The target was the lactose-specific IIa component of the PTS system from Clostridium thermobutyricum: MEEVILNLMAHSGEAKSYAMEAINASKNNRFEKSEYLLQKANEELAYAQLSQSTLMQNEKNDSSLKISLLSVQAQDQLMTSMFLIDVAKELISLYLKIN

The starting design was a 94-residue minibinder: SSEETLKKIEEEALEAVEELSKELNFSEDAEKLLKLVVEKMVEQIKKFPKPRHAENLGMFQELLIEGFKAAGASEEDLEAVNEFMDEVKEKISQ

The site was a helical surface on the target, with a nonpolar strip formed by Met79, Phe83, Leu84, Val87, Leu91 and Leu94. Target Asp76 and Thr80 lay at one end and Lys97 at the other, with Lys16, Lys27, Asp86 and Glu90 along the edges. The binder covered it with helices 2 and 3 and the loop between them.

All structures and effects described here came from computational prediction, and none was measured. Each round made one or more swaps in the parent, the best binder up to that point.

## Round 1: Around the loop

The swaps were Lys47Arg, Phe48Tyr, Arg52Leu and Met59Gln. Binder Lys47 and Phe48 had covered the target's Val72 to Met79 stretch, where Arg52 formed a salt bridge with target Asp76. Binder Met59 had touched target Thr80.

The variant was predicted to bind far worse. Its pose shifted, and although Gln59 hydrogen-bonded to target Lys16, Leu52 found no lasting partner. Losing the salt bridge may have loosened the loop.

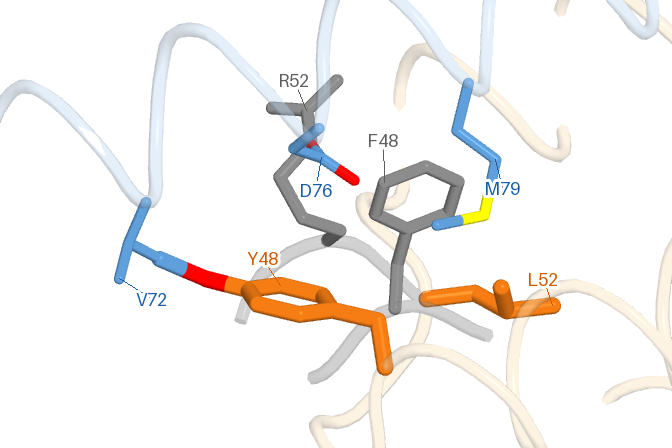
Phe48Tyr and Arg52Leu near target Val72, Asp76 and Met79, with the parent laid onto the new pose (old side chains gray, new ones orange, target residues blue). Only one of the repeated predictions is pictured each time, with dashes for its possible hydrogen bonds; the text goes by what most predictions agree on, which may be fewer bonds.

## Round 2: Both contact helices

Lys40Leu, Gln44Ile, Met59Thr and Glu66Lys replaced residues whose target partners included Phe83, Asp76, Thr80 and Lys27, respectively.

This set scored far below the parent, and no reliable pose emerged. One plausible cause was the charge reversal at binder position 66, which would turn attraction to target Lys27 into repulsion.

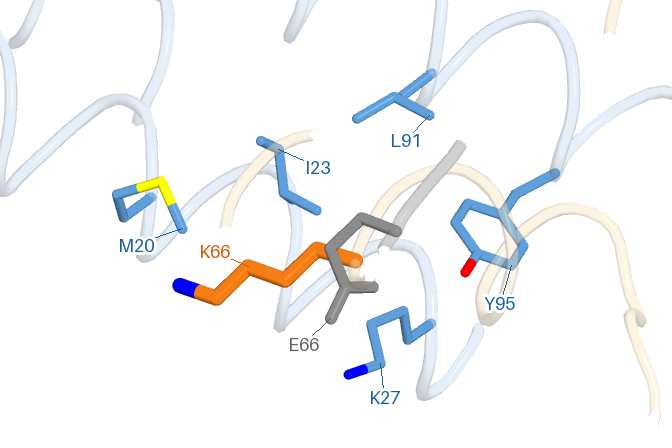
Glu66Lys, laid onto the parent's pose, near target Met20, Ile23, Lys27, Leu91 and Tyr95.

## Round 3: Along the strip

This round combined Lys40Val, Gln44Lys, Phe60Ile and Ala70Val. Binder Lys40 and Phe60 had rested against target Phe83, Gln44 had hydrogen-bonded to target Asp76, and Ala70 had met target Leu94 and Tyr95.

The combination was predicted to be harmless but no advance, so the parent stayed. Lys44 formed a salt bridge with target Asp76 and Val70 reached target Ile98, while Ile60 only grazed the strip. Gains and losses may have cancelled.

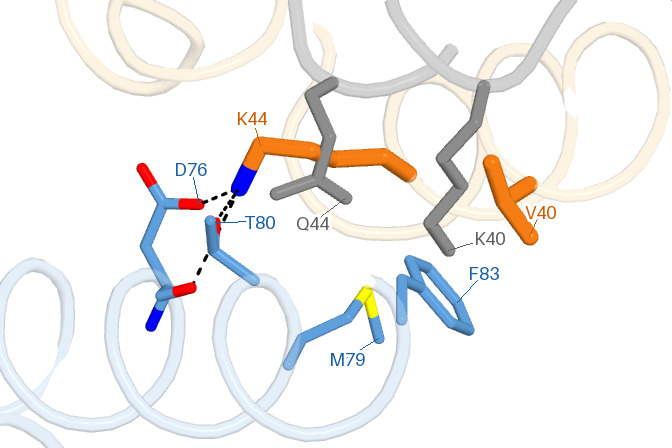
Gln44Lys and Lys40Val with target Asp76, Met79, Thr80 and Phe83.

## Round 4: Position 29

Asp29Glu lengthened a helix 2 side chain that had formed a salt bridge with target Lys97.

The swap was predicted to improve binding and was carried forward. Glu29 kept the bridge and also lay against target Leu94 and Lys97, probably thanks to its extra methylene group. Nearby contacts rearranged, and binder Lys32 paired with target Glu90.

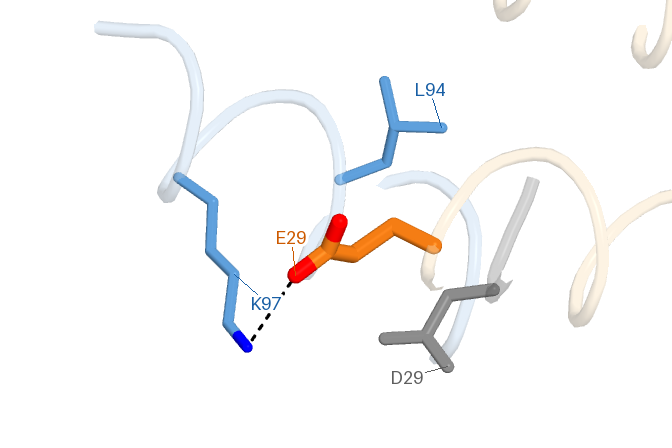
Asp29Glu beside target Leu94 and Lys97.

## Round 5: Near target Leu94

Glu29Asp came with Ala30Gln, Ala71Phe and Val88Phe. Glu29 had engaged target Leu94 and Lys97, both alanines had brushed that leucine, and Val88, in helix 4, had no regular partner.

Together they were predicted to be very harmful. Phe71 reached target Leu94 and Ile98, but Asp29 sat near the like charge of target Glu90. That repulsion, or difficulty accommodating the new rings, could have contributed.

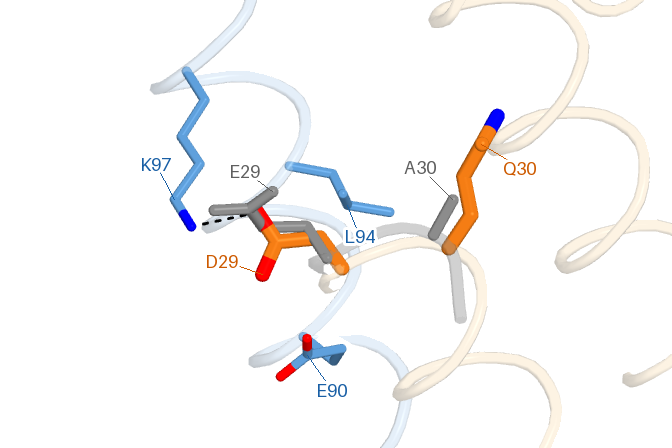
Glu29Asp and Ala30Gln with target Glu90, Leu94 and Lys97.

## Round 6: Across the interface

The swaps were Glu29Ala, Gln44Arg, Phe60Tyr and Glu66Asn. The glutamates had paired with target Lys97 and Lys27, Gln44 had hydrogen-bonded to target Asp76 and Thr80, and Phe60 had covered the middle of the strip.

Predicted binding was greatly impaired, and the binder could not be placed with confidence. Removing both acidic groups may have cost it the charge pairs that helped orient it.

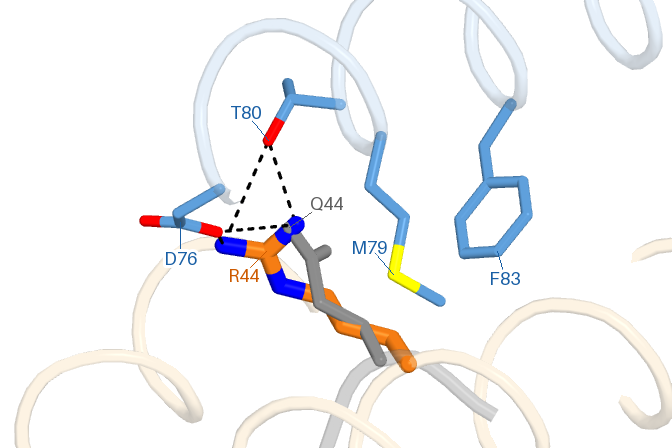
Gln44Arg with target Asp76, Met79, Thr80 and Phe83.

## Round 7: Position 43

Glu43Met changed a single helix 2 residue that had leaned on target Phe83.

It scored far below the parent. Met43 touched the same ring, while binder Asn56 lost its packing against target Thr80. Methionine usually suits an aromatic neighbor, and these contacts did not explain so large a drop.

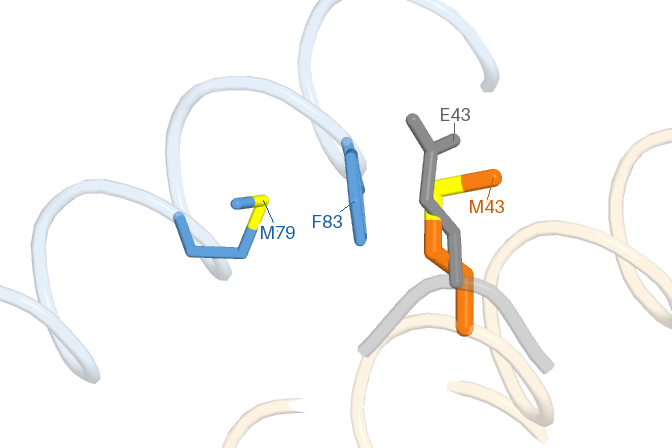
Glu43Met beside target Met79 and Phe83.

## Round 8: Facing the aromatic rings

Next came Lys40Arg, Glu43Asp, Phe60Met and Ala70Lys. The first three positions had surrounded target Phe83, with Lys40 also bridging to target Asp86. Ala70 had touched target Tyr95.

The variant was predicted to bind worse. Arg40 preserved the bridge and Lys70 added contacts, though one was with the like-charged target Lys27. Met60 lost the phenylalanine's hold on target Leu84 and Val87, a possible cost, although the set containing Ile60 had been tolerated.

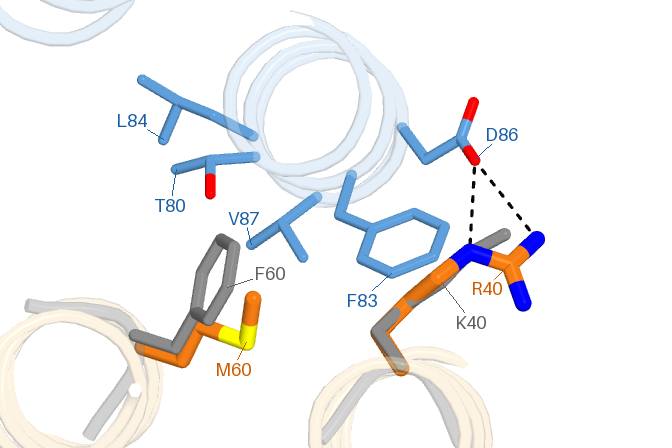
Lys40Arg and Phe60Met with target Thr80, Phe83, Leu84, Asp86 and Val87.

## Round 9: Both ends of helix 2

Lys32Phe and Leu33Pro altered residues touching target Glu90, while Lys47Met and Phe48Tyr altered residues touching target Met79.

These swaps were predicted to impair binding severely. Phe32 still met target Glu90 but could not form the lysine's salt bridge. Proline, which lacks a backbone hydrogen-bond donor, may also have strained helix 2.

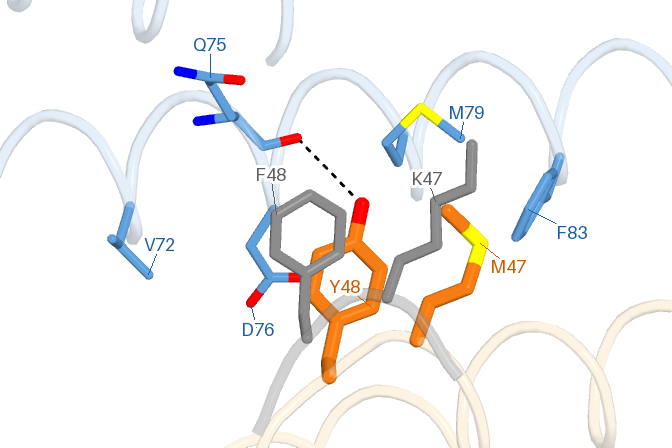
Phe48Tyr and Lys47Met with target Val72, Gln75, Asp76, Met79 and Phe83.

## Round 10: Helix 2 into the loop

Leu36Val, Glu43Met, Gln44Leu and Phe48Asn were made together. Leu36 had touched target Val87 and Glu90, and Glu43 target Phe83. Gln44 had hydrogen-bonded to target Asp76 and Thr80, with Phe48 lying against the same aspartate.

The result scored above the parent and replaced it. Asn48 now hydrogen-bonded to target Asp76, Leu44 settled against target Met79 and Phe83, and Val36 and Met43 kept their predecessors' partners. Binder Glu29 lost its salt bridge.

The chemistry seemed better matched, with an amide facing the acid and a leucine facing nonpolar surface, but no single swap could be credited. Glu43Met, predicted to be very harmful alone, was at least tolerated in this company.

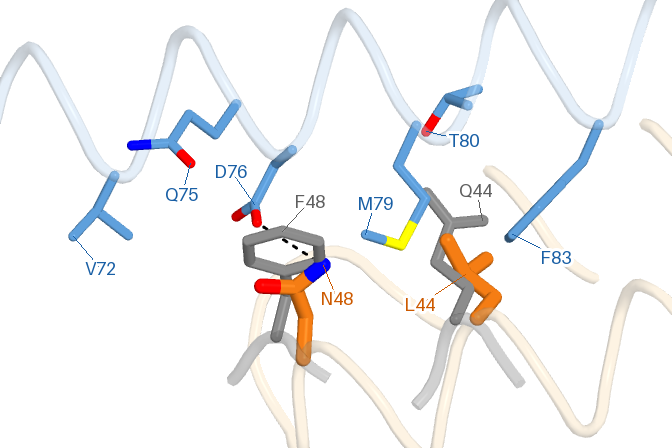
Gln44Leu and Phe48Asn with target Val72, Gln75, Asp76, Met79, Thr80 and Phe83.

## Round 11: Helices 2 and 4

The binder received Lys40Ile, Met43Phe, Glu87Tyr and Glu90Lys. Lys40 and Met43 had shared target Phe83, the lysine also pairing with target Asp86. Neither helix 4 glutamate had consistently reached the target.

The variant was predicted to bind much worse, and its pose was uncertain. The missing salt bridge or crowding around target Phe83 might have been responsible.

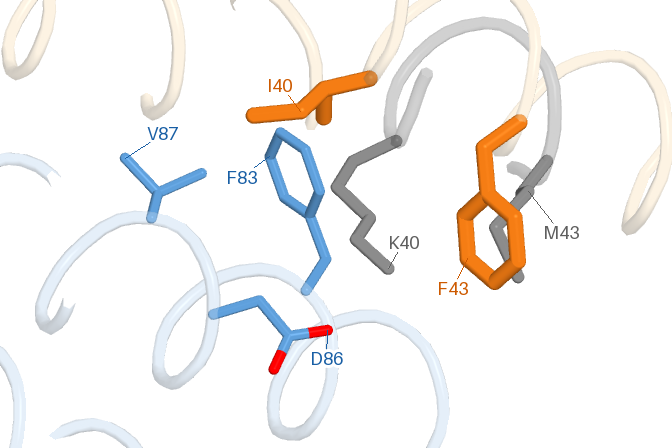
Lys40Ile and Met43Phe with target Phe83, Asp86 and Val87.

## Round 12: Positions 36 to 52

Val36Leu, Lys40Gln and Leu44Ile changed residues lying along the target from Met79 to Glu90. Arg52Ser changed one that by now only skimmed target Asp76.

This set was predicted to be harmful. Gln40 hydrogen-bonded to the backbone of target Phe83 but gave up the bridge to target Asp86, and Ile44 no longer reached target Met79. Those losses probably outweighed the wider reach of Leu36.

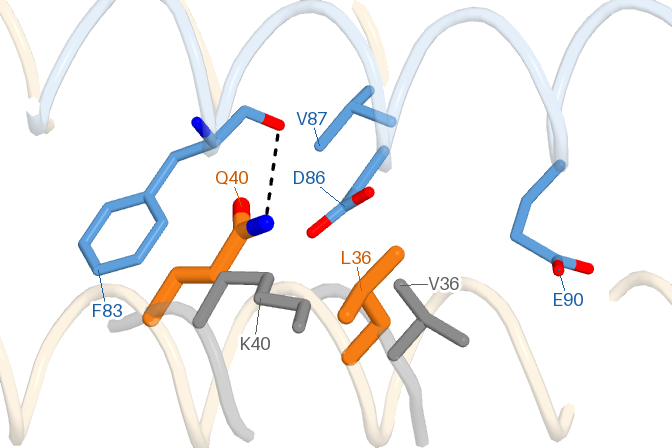
Lys40Gln and Val36Leu with target Phe83, Asp86, Val87 and Glu90.

## Round 13: Nonpolar side chains

The swaps were Glu11Ile, Met43Phe, Asn48Phe and Met85Phe. Met43 had touched target Phe83 and Asn48 had hydrogen-bonded to target Asp76, while the other two had no stable target contact.

The design scored far below the parent. Both Phe43 and Phe48 reached target Met79, but binder Lys47 lost its contact there, and the asparagine's hydrogen bond was gone. Added bulk seemed a poor substitute for a polar partner to the aspartate.

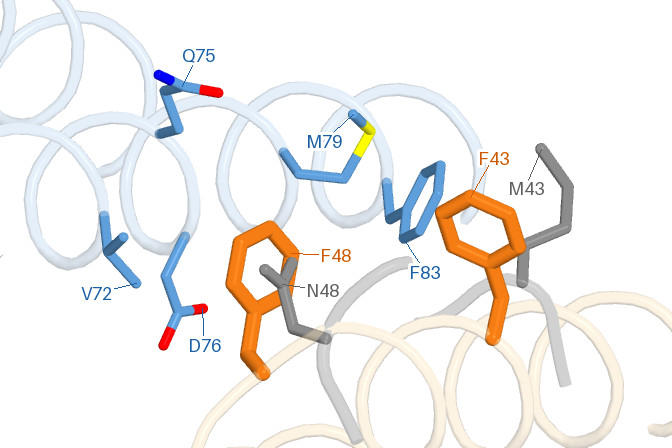
Asn48Phe and Met43Phe with target Val72, Gln75, Asp76, Met79 and Phe83.

## Round 14: Polar contacts and a proline

This round brought Lys32Arg, Lys47Asn, Pro51Gly and Asn56Asp. Lys32 had paired with target Glu90, Lys47 had touched target Met79, and Asn56 had hydrogen-bonded to target Thr80. Pro51, in the loop, had no persistent partner.

The swaps were predicted to be helpful, and the variant became the parent. All those contacts survived, and binder Met59 gained one with target Lys16. Asp56 may have complemented that lysine's charge, or Gly51 may have relaxed the loop, but the contacts left the cause unclear.

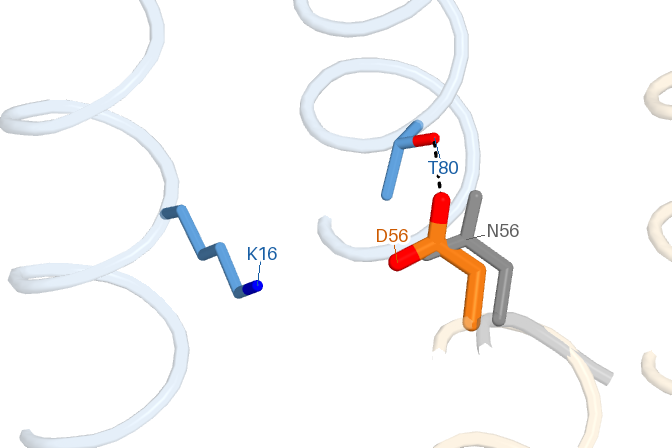
Asn56Asp with target Lys16 and Thr80.

## Round 15: Mostly helix 3

Lys40Arg accompanied Leu63Arg, Glu66Lys and Gly67Ala. Lys40 and Glu66 had formed salt bridges with target Asp86 and Lys27. Leu63 had nestled among target Met20, Ile23 and Leu91, and Gly67 had lightly touched the strip.

Binding was predicted to be far worse. The binder took a different pose, with Arg63 bridging to target Glu43 and Glu44 and Ala67 against target Tyr47. A charge facing nonpolar surface, together with a lysine facing target Lys27, probably disfavored the original site.

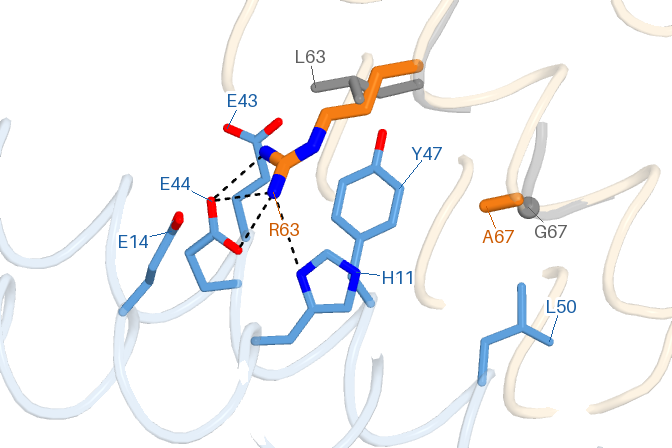
Leu63Arg and Gly67Ala, with the parent laid onto the new pose, near target His11, Glu14, Glu43, Glu44, Tyr47 and Leu50.

## Round 16: Small polar side chains

The swaps were Ala30Asp, Lys40Asn, Asp56Ser and Ala71Asn. Both alanines had glanced off target Leu94, Lys40 had paired with target Asp86, and Asp56 had hydrogen-bonded to target Thr80.

The variant scored below the parent. Ser56 retained the hydrogen bond and Asn71 met target Ile98, but the shorter, neutral Asn40 lost the salt bridge, a likely part of the cost.

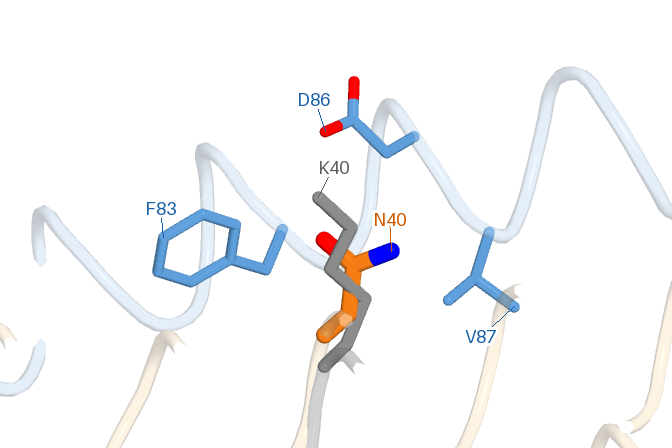
Lys40Asn with target Phe83, Asp86 and Val87.

## The resulting design

The best design came from round 14 and was predicted to bind far better than the start: SSEETLKKIEEEALEAVEELSKELNFSEEAERLLKVVVEKMVMLIKNNPKGRHAEDLGMFQELLIEGFKAAGASEEDLEAVNEFMDEVKEKISQ

It carried Asp29Glu, Lys32Arg, Leu36Val, Glu43Met, Gln44Leu, Lys47Asn, Phe48Asn, Pro51Gly and Asn56Asp.

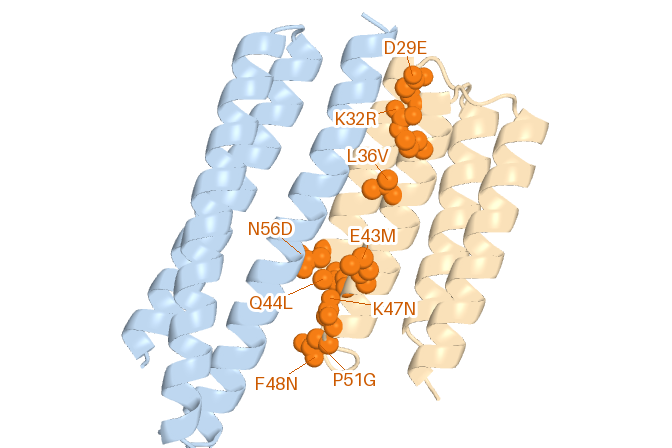
The final complex, with the target pale blue, the binder pale orange and side chains that differ from the start as orange spheres.

## What the target wants

The predictions favored a nonpolar center, with binder Leu33, Val36, Val37, Leu44, Phe60 and Leu63 covering the target's strip. Around it they favored complementary charges: Arg32 for target Glu90, Lys40 for target Asp86, Glu66 for target Lys27, and Glu29 beside target Leu94 and Lys97. Only the benefit of Glu29 was shown in isolation. Near target Asp76 and Thr80, the favored combination placed small polar residues at binder positions 48 and 56.

The predictions disfavored sets that removed binder Glu66, charged position 63, put proline in helix 2, or introduced aromatic rings at 43 or 48. Every set that replaced Lys40 after its salt bridge had formed also fell behind. Context mattered as well, since Met43 belonged to the best design yet was strongly disfavored as a lone swap.